# Mutating a nanobody against a Psychrobacter glutaredoxin

The target is a glutaredoxin family protein from Psychrobacter.

Target sequence: MHNDNNIEVLRARVIAASPNLNTTENSNQWWLLGTSGCHLCDIAEQIITQFQAVQPISYQYVDIADFDETLMMEFATTIPVILTPSKRLDYPFSVMDLQQLLAHN

Starting nanobody, numbered sequentially like the target: QVQLVESGGGLVQAGGSLRLSCAASGYTGSILIMGWYRQAPGKERELVAGILVGVGKSYYADSVKGRFTISRDNAKNTVYLQMNSLKPEDTAVYYCAALDNGYVRREYWGQGTQVTVSS

Computed backbone of the complex, before any changes:
């Protein structure tokens, strides 16, 4: 789990690059960064779905192909990535890693 | 297993052009990125250009923007690097690379093709 003090800056860049992203207070949820053709991103969604069976979290899928080139390049080799309001978690991750992520969200 | 075969390198005068090709074969269904890196003598390998295969979006190192164009032929699983306005500092071994994002993240590399730009 990556605890980066510049997560607020990273989230602001994602918001600016993703005008359709829901940013209301009720949308202060997990973002799953991925793109079409990313099989690991599909696996990550399955892991999150398994976690949702035991914890009431919600997430939004954020397609990095919508980003400007610079931001897209920062994620292209690391997706799937979960970005919470305060934490970044890069694949690989398990349901247990999601539990720890939730505990620190 | 993915195999990558580059072609199209050679010797060219400054200001000239070359077109590199990279054919991917084997199990290619989960490749996320194809792209080009280069390594000049005594330097680190560096990104040149890449394509997100699913959406077809390209990206470039600053040093080649406006001069190089990456493209992909989906039917042949082949990427191309059109290199225009070549400079002596573009001299390097050019490597095709693929990132497989199937069940584990895995990189595949070609053997490289030499590009030499004479002044």
């Amino acid at each position: 789990m990556h605890n980066d003090n510049n997560i607020e800056v990273l989230r602001a860049r994602v918001i600016a690059a993703s005008p359709n992203l829901n940013t209301t207070e009720n949308s202060n949820q997990w973002w799953l960064l991925g793109t079409s053709g990313c099989h690991l991103c599909d696996i990550a969604e399955q892991i999150i779905t398994q976690f949702q069976a035991v914890q009431p979290i919600s997430y939004q899928y954020v397609d990095i192909a919508d980003f400007d080139e610079t931001l897209m390049m920062e994620f292209a080799t690391t997706i799937p990535v979960i970005l919470t309001p305060s934490k970044r978690l890069d694949y690989p991750f398990s349901v247990m890693d999601l539990q720890q992520l939730l505990a620190h969200n | 297993q993915v195999q990558l075969v580059e072609s199209g390198g050679g010797l060219v005068q400054a200001g000239g052009s070359l077109r590199l090709s990279c054919a991917a074969s084997g199990y290619t269904g989960s490749i996320l990125i194809m792209g080009w890196y280069r390594q000049a003598p005594g330097k680190e390998r560096e990104l040149v250009a890449g394509i997100l295969v699913g959406v077809g979006k390209s990206y470039y190192a600053d040093s080649v923007k406006g001069r190089f164009t990456i493209s992909r032929d989906n039917a042949k699983n082949t990427v191309y690097l059109q290199m225009n306005s070549l400079k002596p500092e573009d001299t390097a071994v050019y490597y095709c690379a693929a990132l497989d994002n199937g069940y584990v993240r895995r990189e595949y590399w070609g053997q490289g093709t030499q590009v030499t730009v004479s002044s």

All structures and outcomes here are computed by a structural model and remain untested by experiment.

## CDR2 and the target helix around Met72

The first mutant is Y59L/L99P/G102A. The binder's Tyr59 lies against target Glu69, Met72 and Met73, Leu99 meets target Thr77, and Gly102 skims target His39, Leu40 and Ile43. The combination is predicted to impair binding severely, and no reliable pose emerges. Losing the ring or forcing proline into CDR3 could be responsible. The parent sequence, meaning the best design so far, changes only when a mutant beats it.

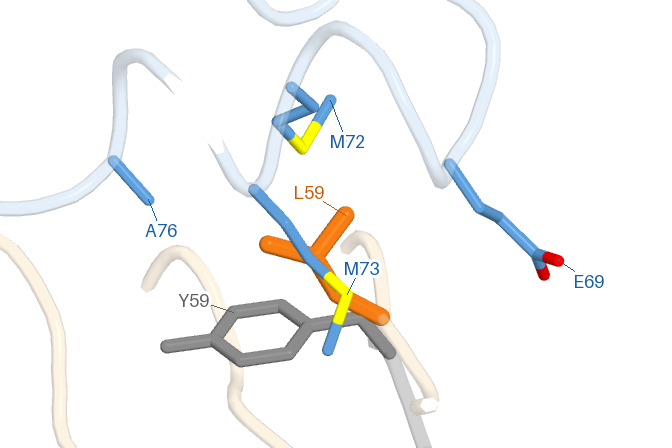
Y59L in close-up, with the old side chain gray, the new one orange and target Glu69, Met72, Met73 and Ala76 blue. These views use one predicted model apiece and draw its polar contacts as dashes; only those that persist from model to model count as bonds in the text.

Y59D/G102A revisits two of those positions and is predicted to be harmful. Asp59 no longer reaches target Met72, and target Glu69 loses its salt bridge to framework Lys65 and its hydrogen bond to the binder's Tyr60 backbone. Repulsion between neighboring carboxylates is a likely cause.

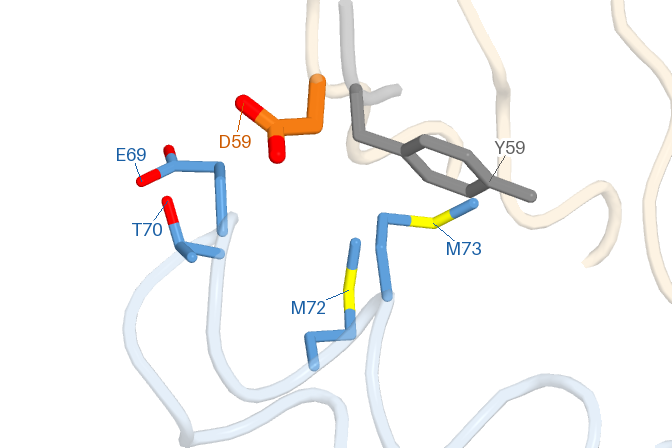
Y59D beside target Glu69, Met72 and Met73.

L52R/Y103S replaces Leu52, which rests on target Met72, and Tyr103, which grazes target His39, Leu40 and Tyr91. It is predicted to destabilize the complex greatly, leaving the pose uncertain. A charged arginine probably suits the methionine surface poorly.

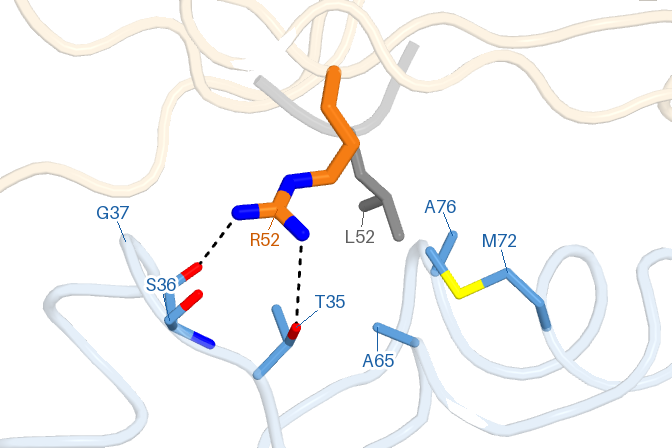
L52R near target Ala65, Met72 and Ala76.

In K57F/Y103R, Tyr103 changes along with Lys57, which touches target Ala65 and Met72 and hydrogen-bonds to the backbone of target Ala65 and Phe67. The pair is predicted to be very harmful. Arg103 stays peripheral, while Phe57 leans on target Glu69 and Met72 but cannot donate hydrogen bonds, the likelier problem.

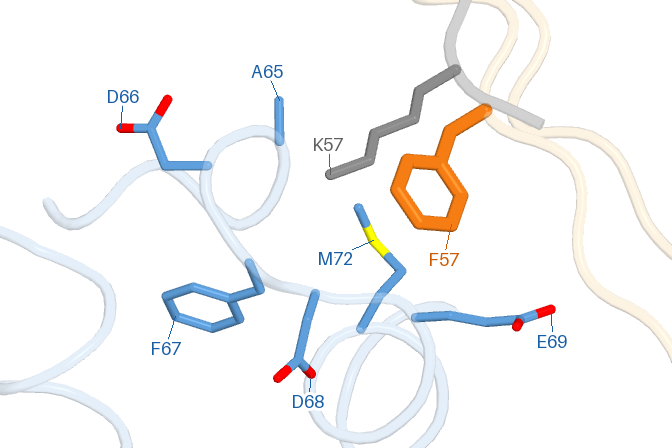
K57F with target Ala65, Phe67, Glu69 and Met72.

L32I/V55L/Y59H alters Leu32, seated on target Cys38 and Ile79, Val55, on target Ala65, and Tyr59 on the helix. This mutant is predicted to impair binding sharply. Without a dependable pose the cause is unclear, though even similar side chains can misfit a snug surface.

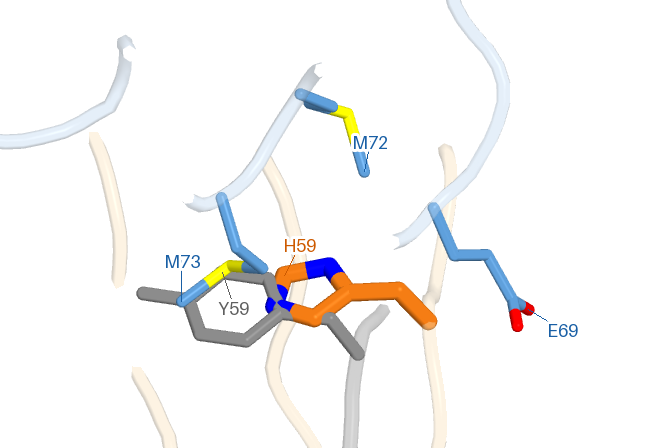
Y59H next to target Glu69, Met72 and Met73.

## CDR3 and the target loops beside Leu40

I31T/R105I changes Ile31, which has no lasting target contact, and Arg105, which hydrogen-bonds to the backbone of target Thr77, Thr78, Ile79 and Tyr91. It is predicted to destabilize the complex. Ile105 sits against target Thr77 and Thr78 without those bonds, suggesting that this exposed backbone prefers a polar partner.

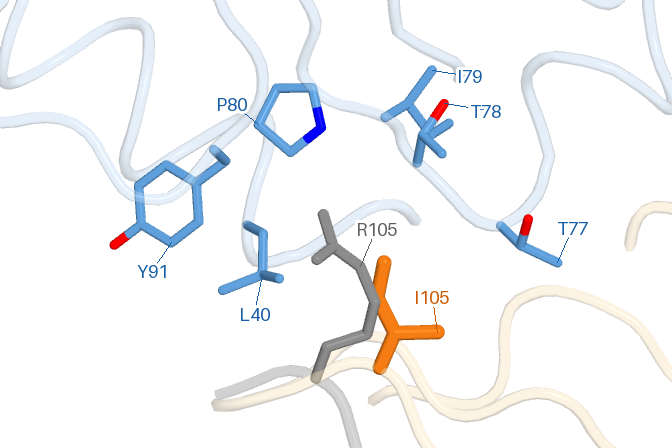
R105I with target Thr77, Thr78, Ile79 and Tyr91.

L52V/G102Y shortens the leucine on target Met72 and enlarges the glycine near target His39. The result is predicted to be highly harmful, with no settled pose. Tyrosine may crowd the site or deny CDR3 a conformation that glycine allows.

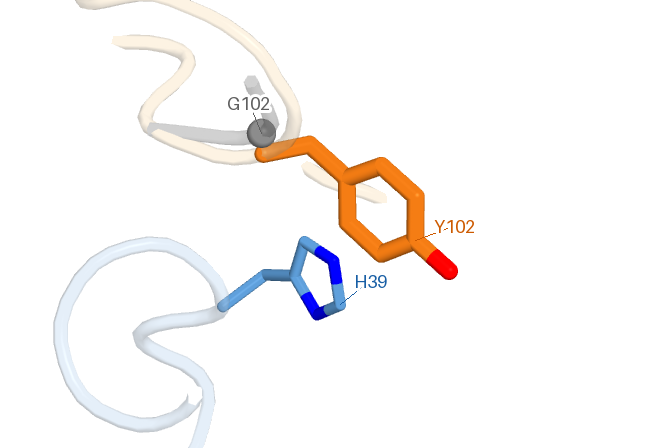
G102Y beside target His39.

L52V/S58W/G102H changes the same positions plus Ser58, which only brushes target Glu69 and Met72. It is predicted to impair binding. Val52 still reaches target Met72, Trp58 adds little, and His102 meets target His39. However, the binder's Leu32 leaves target Cys38 and Ile79, and its Tyr59 leaves target Met72, so the new contact may cost better ones.

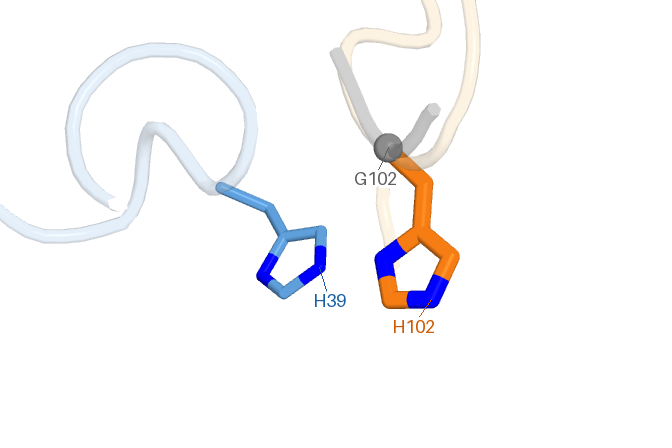
G102H beside target His39.

G54M/Y103R/R105H replaces Gly54, loosely near target Ser36, the peripheral Tyr103 and the backbone-binding Arg105. This mutant is predicted to improve binding and becomes the parent sequence. Met54 covers target Ser36 and Gly37, while Arg103 stays at the edge. His105 rests on target Leu40 and keeps a hydrogen bond to the target Ile79 backbone. Combining packing with a polar bond may suit this spot, but no mutation can be credited alone.

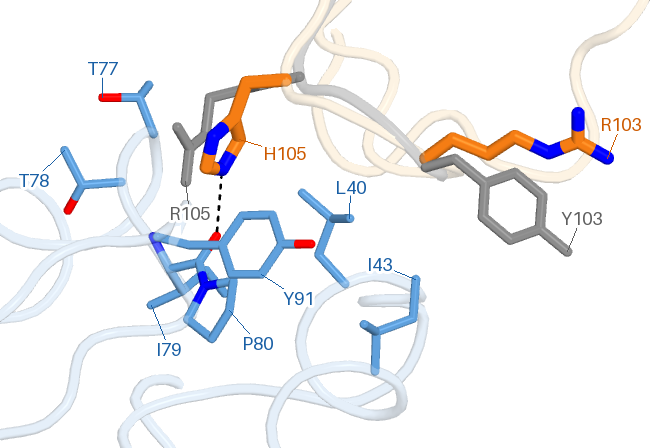
R105H and Y103R with target Leu40, Thr77, Ile79 and Tyr91.

Y59G/N101M removes the tyrosine, now also touching target Ala76, and changes Asn101, which contacts target Cys38 and Leu40 and hydrogen-bonds to the backbone of target His39 and Leu40. It is predicted to destabilize the complex badly. Gly59 leaves the helix nearly uncovered. Met101 keeps the main-chain bond to target Leu40 and reaches target Thr77 and Ile79, but loses the bond to target His39. Both losses probably matter.

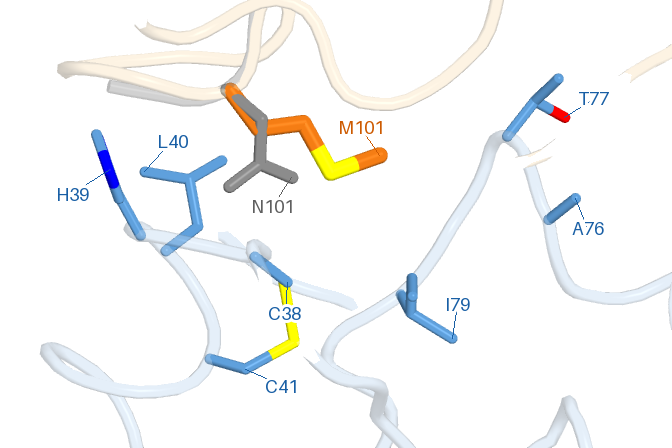
N101M among target Cys38, His39, Leu40 and Ile79.

## CDR1, CDR2 and the target loop from Thr35 to Cys38

L32N/V53T makes two residues polar: Leu32, on target Cys38 and Ile79, and Val53, which has no regular target contact. The pair is predicted to be very harmful. Asn32 only skirts the leucine's patch, and the binder's Val55 slips off target Ala65. The patch likely needs a hydrophobic partner.

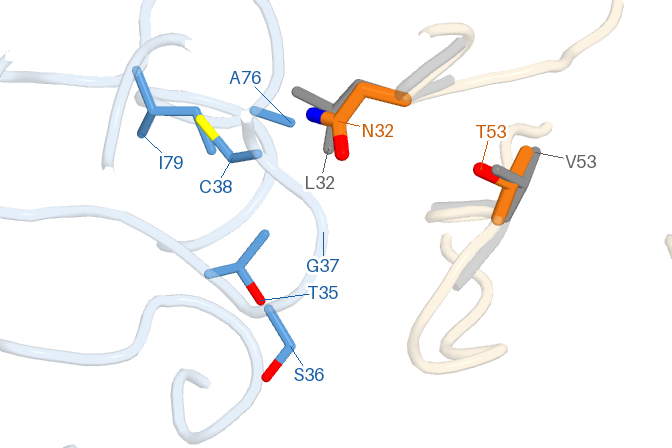
L32N and V53T near target Gly37, Cys38 and Ile79.

L32F/L52Y/V55L enlarges the residues on target Cys38 and Ile79, Met72, and Ala65, respectively. It is predicted to impair binding drastically, and the model cannot place it with confidence. There may be too little room for the added bulk.

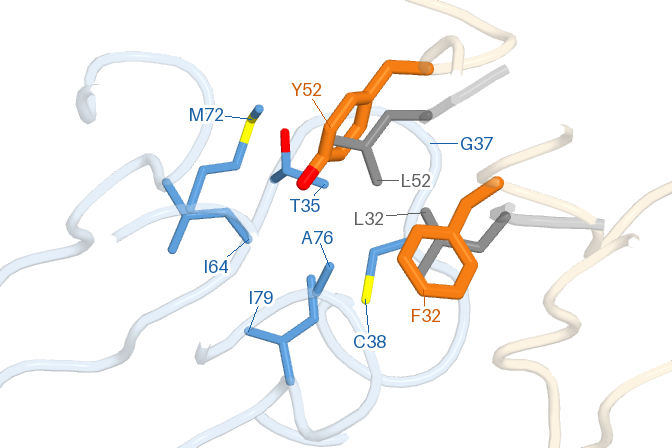
L32F and L52Y with target Cys38, Met72, Ala76 and Ile79.

M54A/K57R trims the methionine over target Ser36 and Gly37 and swaps the lysine bonded to the backbone of target Ala65 and Phe67. It is predicted to stabilize the complex and is carried forward. Arg57 keeps those bonds and the contact with target Met72. Ala54 hardly touches the target, but the binder's Val55 now reaches target Ser36. Methionine's packing appears dispensable, and arginine's guanidinium may suit the backbone carbonyls well.

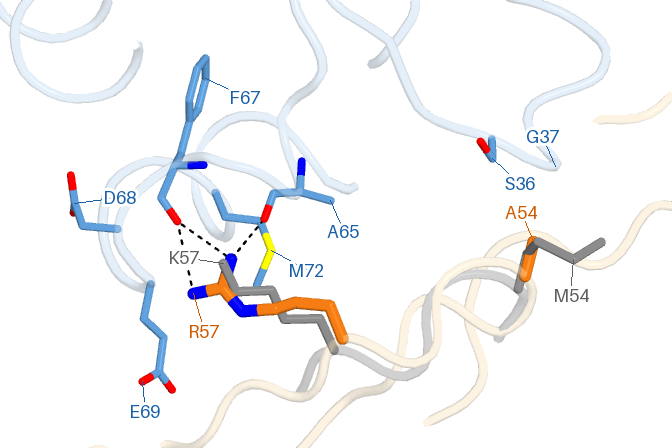
K57R and M54A with target Ser36, Gly37, Ala65, Phe67 and Met72.

R57W/G102L replaces that arginine and the glycine near target His39. The mutant is predicted to be strongly harmful. Trp57 contacts target Ala65, Asp68 and Met72, and Leu102 meets target His39, but the backbone bonds from position 57 vanish. Extra packing seems a poor substitute for them.

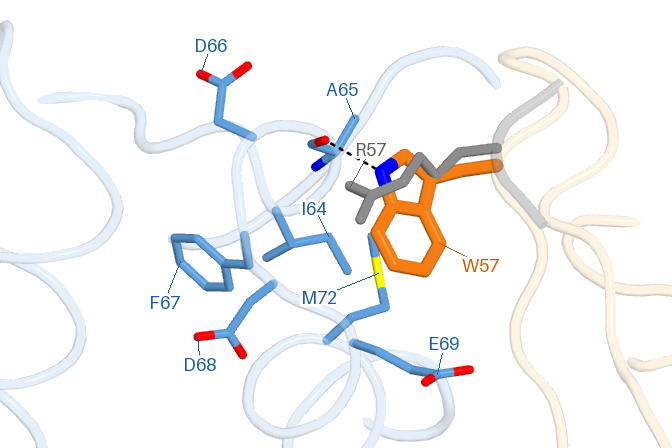
R57W with target Ala65, Phe67, Asp68 and Met72.

A54T/R57K enlarges the alanine near target Ser36 and Gly37 and restores lysine opposite target Ala65 and Phe67. It is predicted to destabilize the complex substantially. Lys57 retains the backbone bonds and Thr54 adds one to target Ser36, yet the binder's Val55 loses target Ser36 and its Asn101 loses target Cys38. Since lysine served in earlier parent sequences, branched threonine may be disturbing the fit, though the contacts hardly explain so large a drop.

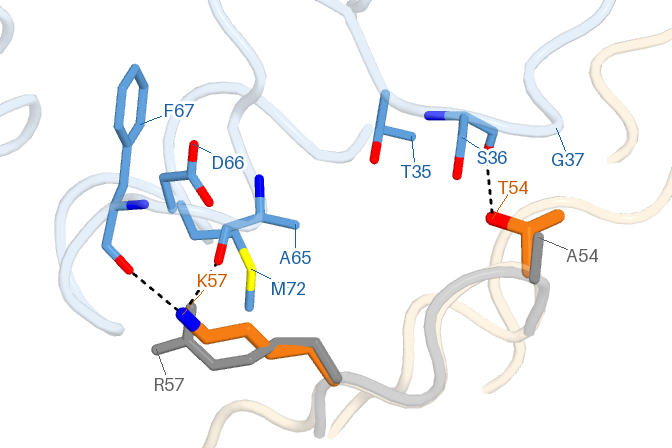
R57K and A54T with target Ser36, Gly37, Ala65 and Phe67.

## Around target Ala76, His39 and Phe67

I33V/R106K shortens Ile33, on target Ala76 and Thr77, and changes Arg106, which makes no consistent target contact. This pair is predicted to be helpful and enters the parent sequence. Val33 holds only target Ala76, while framework Leu47 gains target Met73 and the binder's Leu52 gains target Ile64. The smaller residue may let the surfaces settle closer, although Lys106 could also contribute.

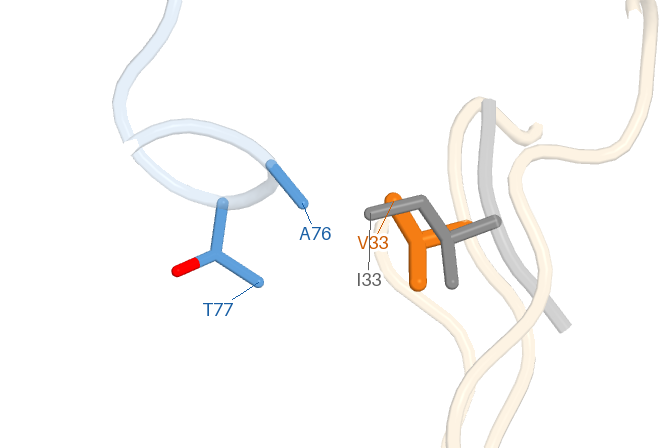
I33V beside target Ala76 and Thr77.

L52S/N101L changes Leu52, now against target Ile64, Met72 and Ala76, and Asn101, bonded to the backbone of target His39 and Leu40. It is predicted to impair binding heavily and yields no trustworthy pose. Serine probably underfills a hydrophobic site, while leucine lacks asparagine's hydrogen-bonding amide.

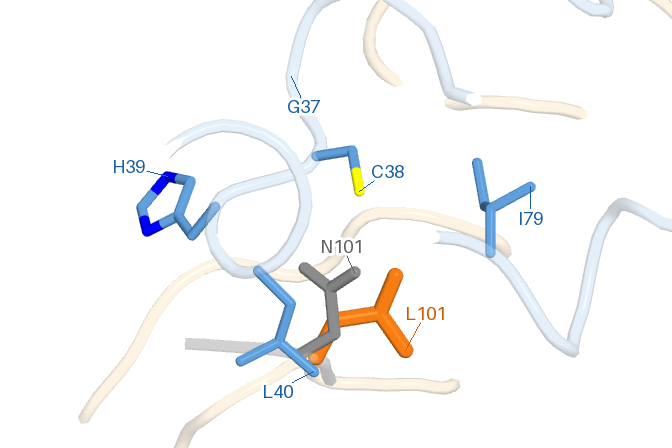
N101L, overlaid on the parent sequence's pose, near target Cys38, His39 and Leu40.

S30A/V55Y/N101R alters Ser30, on target His39, Val55, on target Ser36 and Ala65, and again Asn101. The trio is predicted to be severely harmful, and its placement is unresolved. Tyrosine and arginine may both overfill sites that held compact residues.

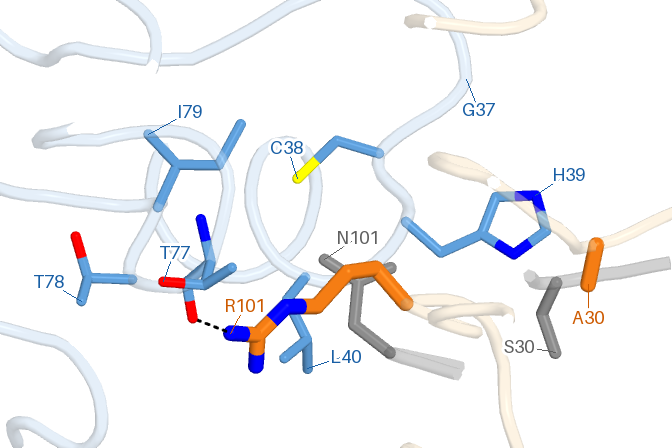
N101R and S30A near target Cys38, His39, Leu40 and Ile79.

G29S/R57F changes Gly29, in faint contact with target His39, and Arg57, bonded to the backbone of target Ala65 and Phe67. It is predicted to destabilize the complex greatly. Ser29 makes no lasting contact, and Phe57 lies on target Glu69 and Met72 without the bonds. That loss accompanies every aromatic tried at 57, making it the likely cause.

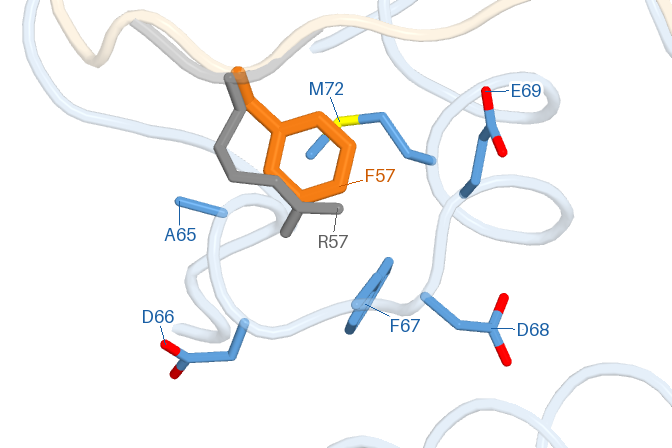
R57F with target Ala65, Phe67, Glu69 and Met72.

## The resulting complex

The best design carries I33V/G54A/K57R/Y103R/R105H/R106K. It has a confidently modelled interface and is predicted to bind far better than the starting nanobody.

Final sequence: QVQLVESGGGLVQAGGSLRLSCAASGYTGSILVMGWYRQAPGKERELVAGILVAVGRSYYADSVKGRFTISRDNAKNTVYLQMNSLKPEDTAVYYCAALDNGRVHKEYWGQGTQVTVSS

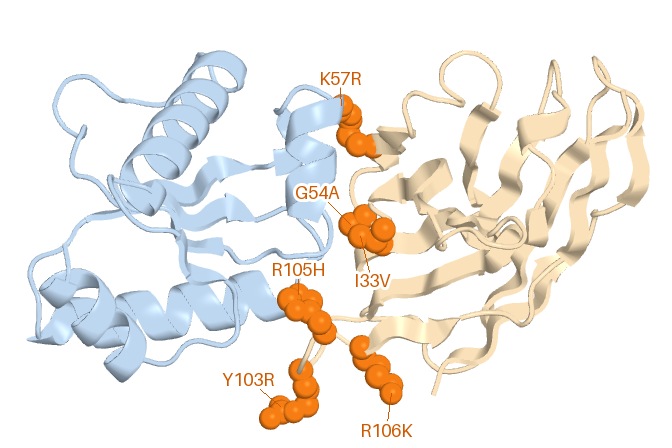
The whole final complex, with the target pale blue, the binder pale orange and side chains that differ from the start as orange spheres.

## What the target wants from a binder

Because mutations came in groups, these preferences are inferences. The predictions favor moderately sized hydrophobic residues on the target's nonpolar patches: Leu32 on target Cys38 and Ile79, Leu52 on target Ile64, Met72 and Ala76, Val33 on target Ala76, Val55 on target Ser36 and Ala65, and Leu99 on target Thr77. Tyr59 covers the target's Met72 helix, where framework Tyr60 and Lys65 hold target Glu69.

They also favor hydrogen-bond donors facing exposed target backbone: arginine, or perhaps less well lysine, at 57 for target Ala65 and Phe67, Asn101 for target His39 and Leu40, and His105 for target Ile79. The best design keeps alanine at 54 and glycine at 102, while its residues 103 and 106 barely engage the target, if at all.

The predictions disfavor aromatics at binder position 57, an acid or smaller residue at 59, polar or bulky replacements at 32 and 52, larger residues at 55 and 102, and loss of the hydrogen-bonding side chains at 101 and 105. New contacts seldom appear to repay the loss of existing packing or backbone bonds.